User: The target is the DUF3263 domain-containing protein from Bowdeniella nasicola.

Target sequence: MGELSEVEQAMLRFESQYWRLAGAKERAIRETFDVTSTEYYLHLARLIDRPEAMAAHPMTVKKLLNERDSRARSRARRQRVDVNR

Starting antibody Fv, each chain numbered sequentially: VH: EVKLQQSGAELARPGTSVKLSCKASGYDLDGHSTQWIKQRPGQGLEWIGAVHPAFELSRFSQKFKGKATLTADKSSSTAYMQLSSLSSEDSAVYFCARYGDDDDESNYFAYHYWGQGTSVTVSA VL: DIVMTQSQKFMSTSIGDRVSITCKASQNIGKYLAWYQQKPGQSPKLLIYSASTRHTGVPDRFIGSESGTDFTLTISNMQSEDLADYFCQQALTGPVAFGAGTKLELK

Predicted structure:
């Protein structure tokens, strides 16, 4: 599609950091990107699926995709349990 | 103690540039964005933009794109704003500001810390 | 963009009065609203954040309140040092906009 924007590059650099506390990350998102965390994560979800993001920031994108896959597996297990009840 | 110390008044000719500084003390500049606000005499406050040094990201209101450039120097703990192609419309007081450390608050985007302001006067 | 409207540019008041300064948001901003006080030749000073929470050191006579998109800064028992400009600021999405300000003057 095209090159990553300056904001998109910054998002991937931001995600490459270790965020110990969720509250601190949420504040940093608002301060860094001037958007709500809801908006930020919507944009991030689209960004990590783009081939340009994987090409530019492979370790960070792999980390984020693994975290998404782990959440999806956890939801699938809970739904399977709920259905069997 | 968090403090923002701004550079002194500027007198400039139209078409030139000026570079304003905002020296931070009492916190790590690299951990926060520095916000810049314009106020013309007897007028309200206008957001210019912000720079976050750790993420190499500057953001601007549409009005100030191409007018302002925001940078920061970690080693001197100083943020900078350069105003280019100056005109009489750029005559104003310019403030730097920072958000509060608000871990438990629902209102994060309030400016808890302000510099004292730098007056820029553009005259022929 | 979110527009913040302070419809009164000037308000006349007397020492000891209760005065209310209003600010209206163009859309729902929840509690993401701040109030600032500014005296001539000075930088703005934060008074209220989260619509109603007083900043450290702000006297109890400064009261922030909200109803929908209408926000009010009330000064009970107005003092001479309270003669200043007052600005609201939406704090929901980045530093987007300030109100135009309301100047308190003596009658």
């Amino acid at each position: 599609m095209g090159e990553l924007s300056e904001v998109e590059q910054a998002m991937l650099r931001f995600e490459s950091q270790y965020w110990r506390l969720a509250g601190a990350k949420e504040r940093a998102i608002r301060e860094t990107f001037d958007v709500t965390s809801t908006e930020y994560y919507l944009h991030l979800a689209r960004l990590i699926d783009r081939p340009e993001a994987m090409a530019a920031h492979p370790m960070t994108v792999k980390k984020l995709l693994n975290e998404r896959d782990s959440r999806a597996r956890s939801r699938a297990r809970r739904q399977r349990v709920d259905v069997n009840r | 103690e968090v403090k923002l110390q701004q550079s002194g008044a500027e007198l400039a000719r139209p078409g030139t540039s000026v570079k304003l500084s905002c020296k931070a003390s009492g916190y790590d500049l690299d951990g926060h964005s520095t916000q810049w606000i314009k106020q013309r005499p007897g007028q309200g406050l206008e957001w210019i933009g912000a720079v976050h040094p750790a993420f190499e990201l500057s953001r601007f209101s549409q009005k100030f794109k191409g007018k302002a450039t925001l940078t920061a120097d970690k080693s001197s703990s100083t943020a900078y704003m350069q105003l280019s192609s100056l005109s009489s419309e750029d005559s104003a007081v310019y403030f730097c500001a920072r958000y509060g450390d608000d871990d438990d608050e629902s209102n994060y985007f309030a400016y808890h810390y302000w510099g004292q302001g730098t007056s820029v006067t553009v005259s022929a | 963009d979110i527009v913040m409207t302070q419809s009164q540019k000037f308000m006349s008041t007397s020492i000891g009065d209760r005065v209310s300064i209003t600010c209206k948001a163009s859309q729902n901003i929840g509690k993401y609203l701040a109030w600032y006080q500014q005296k001539p030749g000075q930088s703005p000073k934060l008074l209220i954040y989260s619509a109603s929470t007083r900043h450290t050191g702000v006297p109890d006579r400064f009261i922030g309140s909200e109803s929908g998109t209408d926000f009010t800064l009330t000064i009970s028992n107005m003092q001479s040092e309270d003669l200043a400009d007052y600005f609201c600021q939406q704090a929901l999405t980045g530093p987007v906009a300030f109100g135009a300000g309301t100047k308190l003057e003596l009658k």

Reply: All structures and binding outcomes here are predictions, with no experimental measurements behind them.

User: What does VL Gly94→Tyr do to affinity for the target?

Reply: It lowers predicted affinity. This CDR-L3 glycine only grazes target Asp34, and the variant cannot be placed reliably. A bulky ring may not fit here.

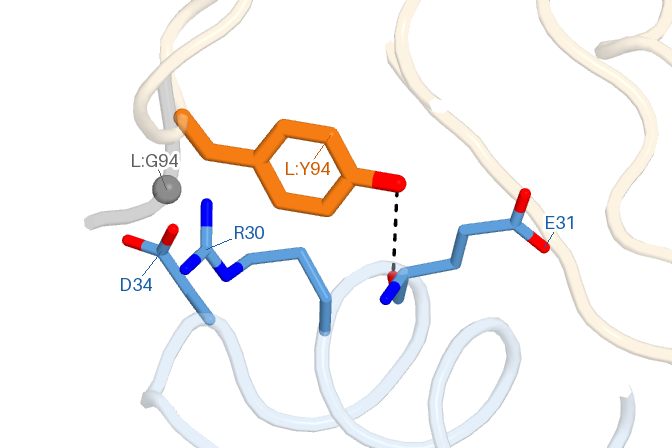
VL Gly94→Tyr near target Arg30, Glu31 and Asp34, with the old side chain gray, the new orange and target residues blue. These views use one predicted model apiece and draw its polar contacts as dashes; the text goes by what most predictions agree on, which may be fewer bonds.

User: Would VH Tyr108→His with VL Gly94→Asp count as affinity-maturing?

Reply: No, predicted affinity erodes sharply. In the baseline, VH Tyr108 in CDR-H3 rests against target Arg27 and Arg30; the variant's binding position is uncertain. Histidine offers less surface, and aspartate might repel target Asp34, but neither change is isolated.

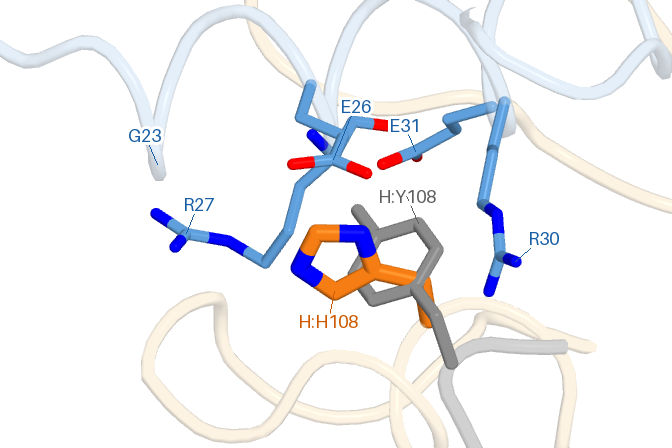
VH Tyr108→His, overlaid on the baseline pose, near target Arg27, Arg30 and Glu31.

User: Is VH Ser33→Arg with VH Tyr99→Glu a help, a hindrance or neither?

Reply: A predicted hindrance, with no dependable binding geometry. Both original residues touch target Glu31, and VH Ser33 in CDR-H1 hydrogen-bonds to it through backbone. Arginine may crowd that spot, while glutamate would bring like charges together.

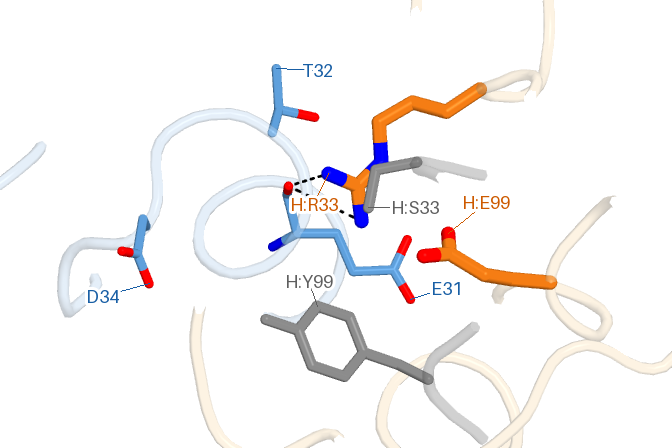
VH Ser33→Arg and Tyr99→Glu near target Glu31, Thr32 and Asp34.

User: Would VH Tyr99→Leu with VH Asp103→Gln hurt binding?

Reply: Yes, it's predicted to hurt. These CDR-H3 changes remove a ring lying against target Glu31 and a charge paired with target Arg27. The new arrangement is unresolved, and either loss could matter.

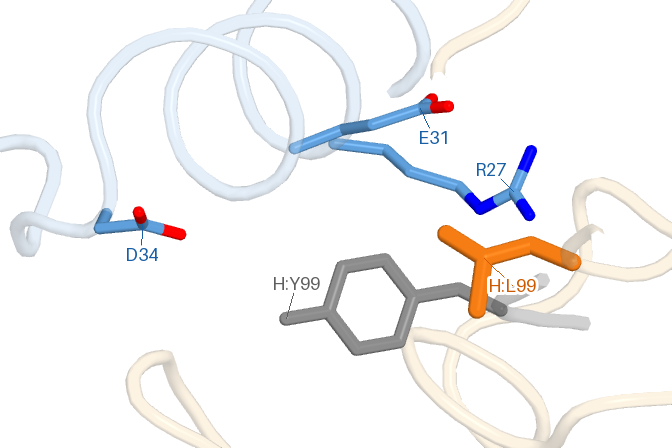
VH Tyr99→Leu near target Arg27, Glu31 and Asp34.

User: What does VH Asp103→Ser do to affinity?

Reply: Nothing meaningful; predicted affinity holds steady, and the baseline stays. Serine still touches target Arg27 without the salt bridge, while VH Tyr99 loses contact with target Glu31. That bridge looks dispensable, which casts suspicion on the leucine in the previous trial.

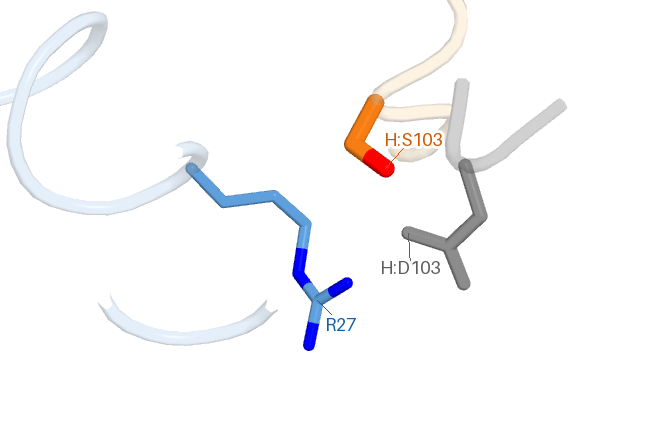
VH Asp103→Ser beside target Arg27, with the old binder overlaid on the new pose.

User: Would VH Asp102→Tyr be an affinity-maturing change?

Reply: Yes, it matures predicted affinity and becomes the baseline. The CDR-H3 aspartate only brushes target Arg27. Tyrosine lies along the target helix at Ala24, Arg27, Ala28 and Glu31, with a backbone hydrogen bond to Arg27 and another hydrogen bond to Glu31. The small alanines probably leave room for a ring, whose coverage seems to outweigh VH Tyr108 losing its arginine contacts.

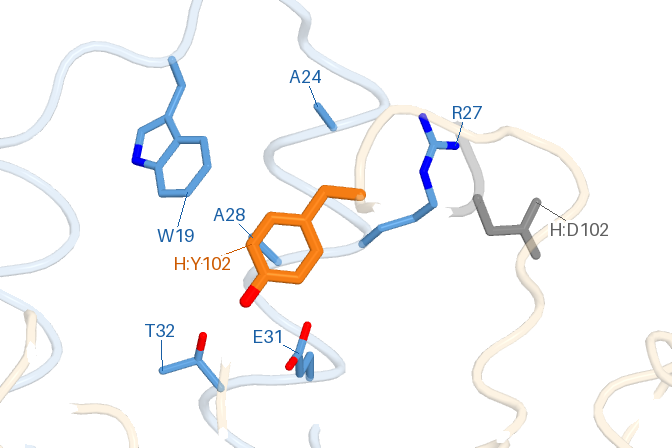
VH Asp102→Tyr near target Ala24, Arg27, Ala28 and Glu31, with the old binder overlaid on the new pose.

User: What's your verdict on VH Phe55→Asn, Tyr99→Phe and Tyr102→Arg together?

Reply: A major hindrance to predicted binding, leaving no trustworthy pose. VH Phe55 in CDR-H2 normally nestles among target Ala10, Arg13, Phe14, Gln17 and Thr32, a surface asparagine would cover poorly. Arginine could repel target Arg27, and VH Tyr99 loses its hydroxyl near target Glu31. The causes cannot be separated.

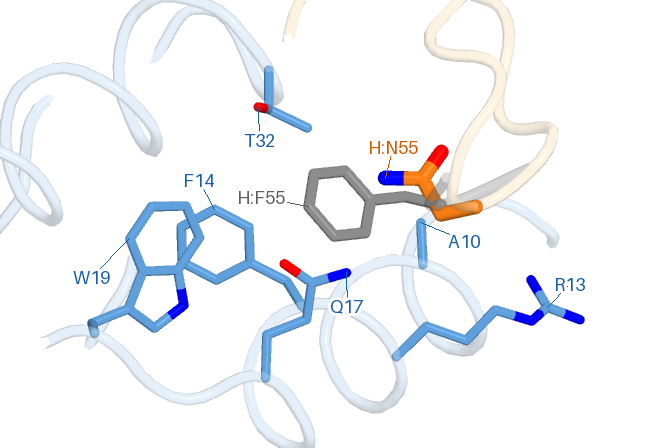
VH Phe55→Asn, overlaid on the baseline pose, near target Arg13, Phe14, Gln17 and Thr32.

User: Would VH Leu29→Phe, Ala54→Asn and Leu57→Ile hurt binding?

Reply: No, they're expected to help, and all enter the baseline. VH position 29 in CDR-H1 has no lasting target contact either way, and VH Asn54 skims target Arg13, much as alanine does. VH Ile57 in CDR-H2 keeps target Ala10 and Phe33 but lets go of Glu6, Val7 and Thr32. Contacts from VH Ser33 and His52 also disappear, so the interface doesn't explain the gain.

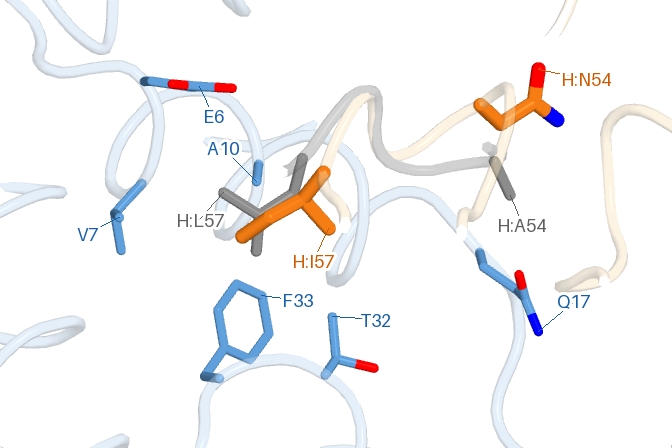
VH Leu57→Ile and Ala54→Asn near target Val7, Ala10, Gln17 and Phe33.

User: What does VH Arg59→Met do to affinity?

Reply: It lowers predicted affinity greatly, and the docking becomes uncertain. This CDR-H2 arginine hydrogen-bonds to the backbone of target Glu31 in the baseline, and forms a salt bridge with target Asp34 in the starting design. Methionine can do neither, suggesting that length alone is insufficient.

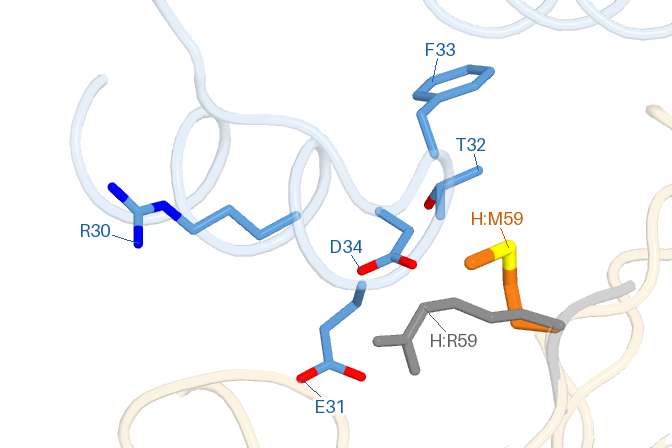
VH Arg59→Met, overlaid on the baseline pose, near target Glu31, Phe33 and Asp34.

User: Would VH Phe55→Tyr, VH Ile57→Leu and VL Thr93→Ser mature affinity?

Reply: No, predicted affinity erodes. Tyrosine keeps most of the ring's contacts and hydrogen-bonds to target Gln17. Leucine regains target Glu6, Val7 and Thr32 but loses Ala10, while serine, like threonine, hardly reaches target Arg30. Meanwhile VH Glu56 loses its salt bridge with target Arg13, and VH Tyr102 leaves target Trp19. Those losses may outweigh the additions, though no single change can be blamed.

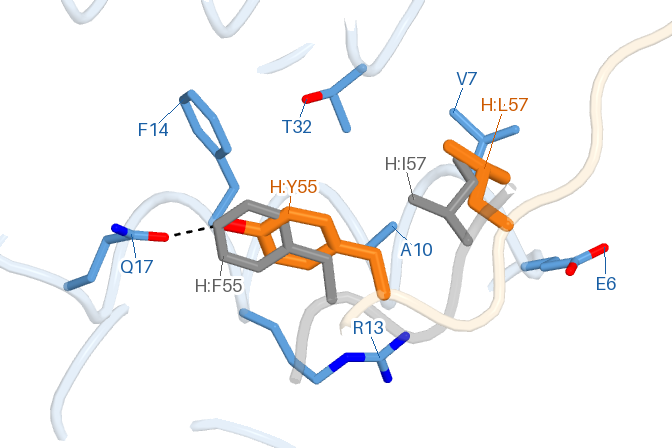
VH Phe55→Tyr and Ile57→Leu near target Val7, Ala10, Arg13, Gln17 and Thr32.

User: Is VL Ala91→Ser a help, a hindrance or neither?

Reply: A predicted hindrance. This CDR-L3 alanine has no consistent target contact, whereas the serine gains a backbone hydrogen bond to target Arg30, and VH Ser33 touches target Glu31 again. These added contacts don't account for the decline.

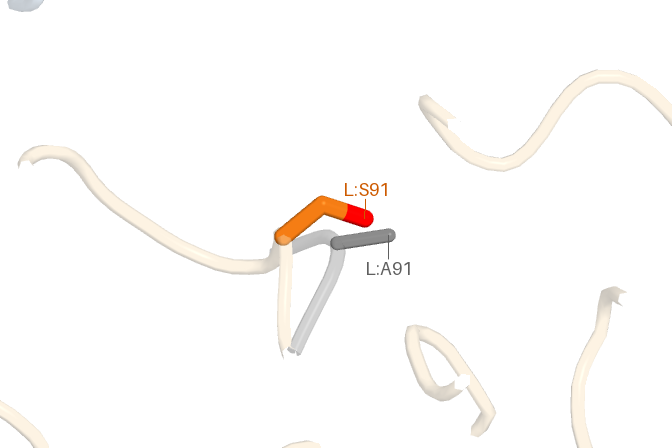
VL Ala91→Ser, with the old binder overlaid on the new pose.

User: Would VH Phe55→Asn, Tyr102→Met and Phe109→Ala hurt binding?

Reply: Yes, they're predicted to hurt badly, and no convincing pose emerges. The changes strip rings from the target's Phe14 patch, from its Trp19 and Ala24, and from its Arg27 and Glu31, respectively. Lost aromatic surface is a plausible cause, though each ring's share is unknown.

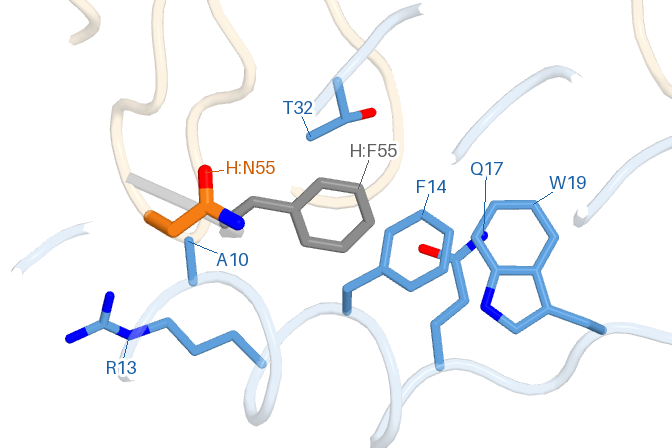
VH Phe55→Asn, overlaid on the baseline pose, near target Arg13, Phe14, Trp19 and Thr32.

User: What does VL Gly94→Ser do to affinity?

Reply: It raises predicted affinity and joins the baseline. Glycine has no persistent contact here, while serine settles against target Glu31. Given the earlier setbacks with tyrosine and the pair containing aspartate, a small, uncharged side chain seems to suit this spot.

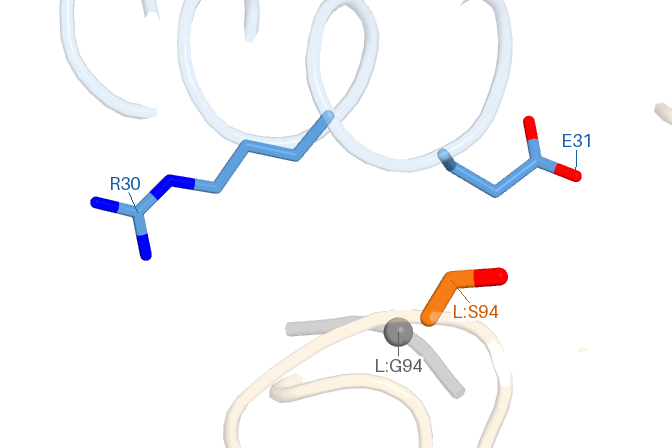
VL Gly94→Ser near target Arg30 and Glu31.

User: Would VH His52→Asn be considered affinity-maturing?

Reply: No, predicted affinity falls steeply. Neither residue holds a contact with the target in this setting, but VH Ile57 loses its contact with target Phe33. The histidine may support the shape of CDR-H2.

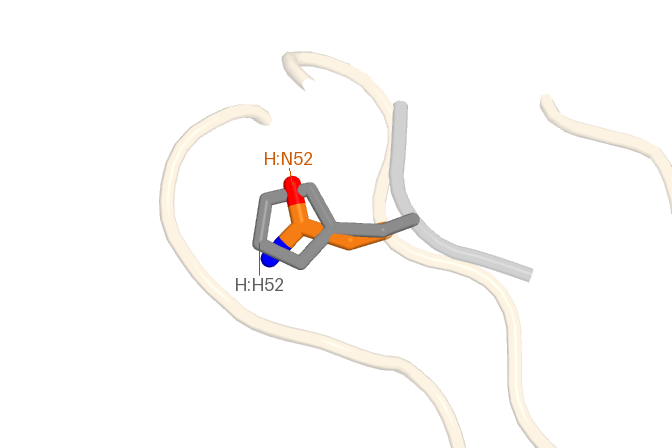
Close-up of VH His52→Asn.

User: What's your verdict on VH Gly100→Pro with VH Asn107→Gly?

Reply: A predicted help, so both carry forward. VH position 100 stays clear of the target, and glycine gives up asparagine's faint touch on target Arg27. Contacts don't explain the gain; proline's rigidity or glycine's freedom to turn might favor a useful CDR-H3 shape.

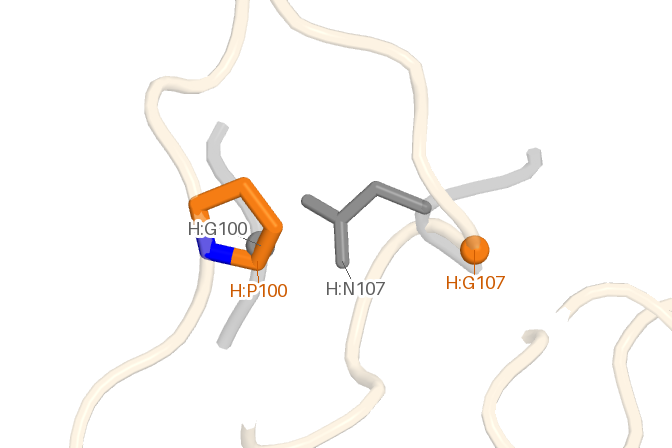
Close-up of VH Asn107→Gly and Gly100→Pro.

User: Would VH Glu105→Ser hurt binding?

Reply: No, no real effect is predicted, and the baseline keeps glutamate. Serine gives up a salt bridge with target Arg27 and makes no replacement contact. As at VH Asp103, pairing a CDR-H3 acid with this arginine seems to add little, perhaps because water competes for the charges.

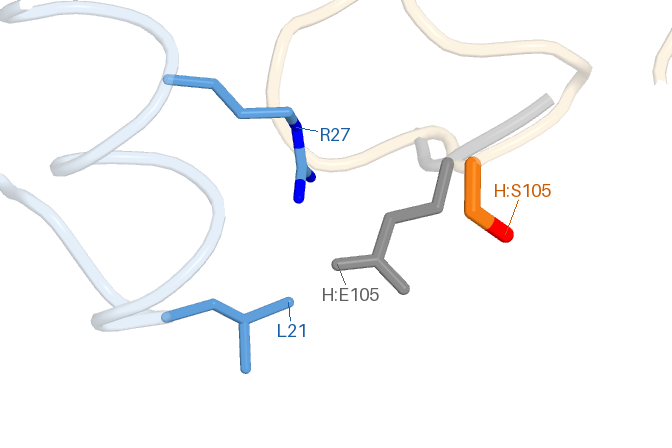
VH Glu105→Ser near target Leu21 and Arg27.

User: What do VH Tyr111→Phe and VL Thr93→Gly do to affinity?

Reply: They raise predicted affinity, and both are kept. Neither ring at VH position 111 in CDR-H3 engages the target, and VL Gly93 makes only a glancing new contact with target Arg30. Elsewhere, VH Phe55 gains target Thr32 and VH Tyr108 gains target Glu31. Hydrogen bonds from VH Tyr102 and Tyr108 go, as does the VL Ser94 contact. The benefit may be indirect, and belongs to the pair.

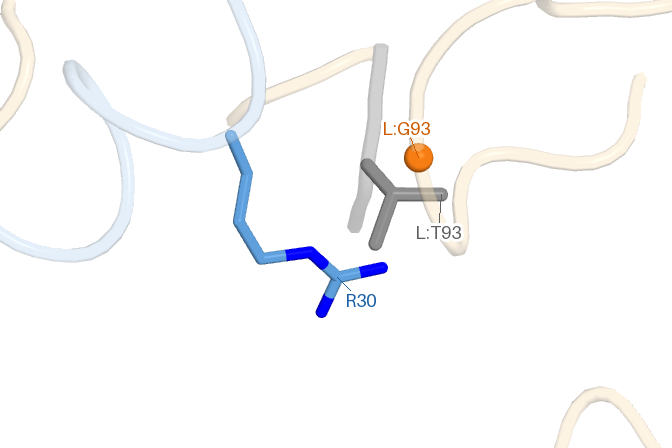
VL Thr93→Gly near target Arg30.

User: Which design is best overall?

Reply: This latest baseline, predicted to bind far better than the start, with a confidently modelled interface. It carries VH Leu29→Phe, Ala54→Asn, Leu57→Ile, Gly100→Pro, Asp102→Tyr, Asn107→Gly and Tyr111→Phe, plus VL Thr93→Gly and Gly94→Ser.

Its sequence: VH: EVKLQQSGAELARPGTSVKLSCKASGYDFDGHSTQWIKQRPGQGLEWIGAVHPNFEISRFSQKFKGKATLTADKSSSTAYMQLSSLSSEDSAVYFCARYPDYDDESGYFAFHYWGQGTSVTVSA VL: DIVMTQSQKFMSTSIGDRVSITCKASQNIGKYLAWYQQKPGQSPKLLIYSASTRHTGVPDRFIGSESGTDFTLTISNMQSEDLADYFCQQALGSPVAFGAGTKLELK

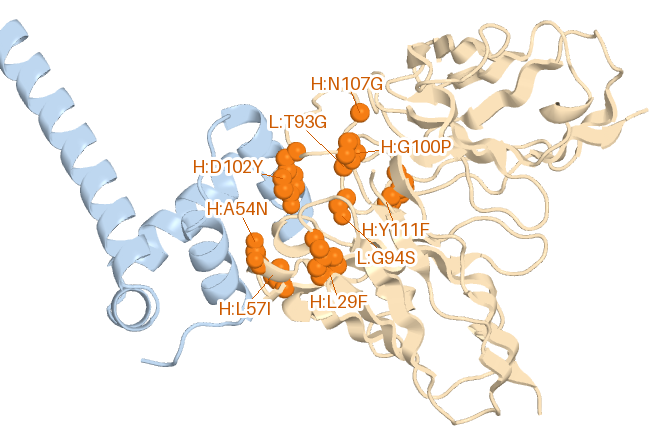
The final complex, target pale blue and binder pale orange, with side chains that differ from the start as orange spheres.

User: So what does this target want from a binder?

Reply: The predictions favor aromatic and hydrophobic coverage of its helices. VH Phe55 covers target Arg13, Phe14, Gln17, Trp19 and Thr32, while VH Ile57 meets target Val7, Ala10 and Phe33. VH Tyr102, whose benefit is shown in isolation, lies over target Trp19, Ala24 and Ala28. The rings of VH Tyr99, Tyr108 and Phe109 gather around target Arg27, Arg30 and Glu31, though they are only tested in combinations.

Among polar contacts, the predictions favor keeping VH Arg59, which ends up paired with target Asp34. VH Glu56 pairs with target Arg13, VH Ser33 and Gln35 hydrogen-bond to target Glu31, and VL Leu92 makes a backbone hydrogen bond to target Arg30. The acids at VH 103 and 105 each appear optional.

Away from the main contacts, the predictions favor retaining VH His52 and VL Ala91, with a small, neutral residue at VL 94. They argue against stripping out the interface rings, placing acids near target Glu31 and Asp34, or counting on an extra hydrogen bond to raise predicted affinity.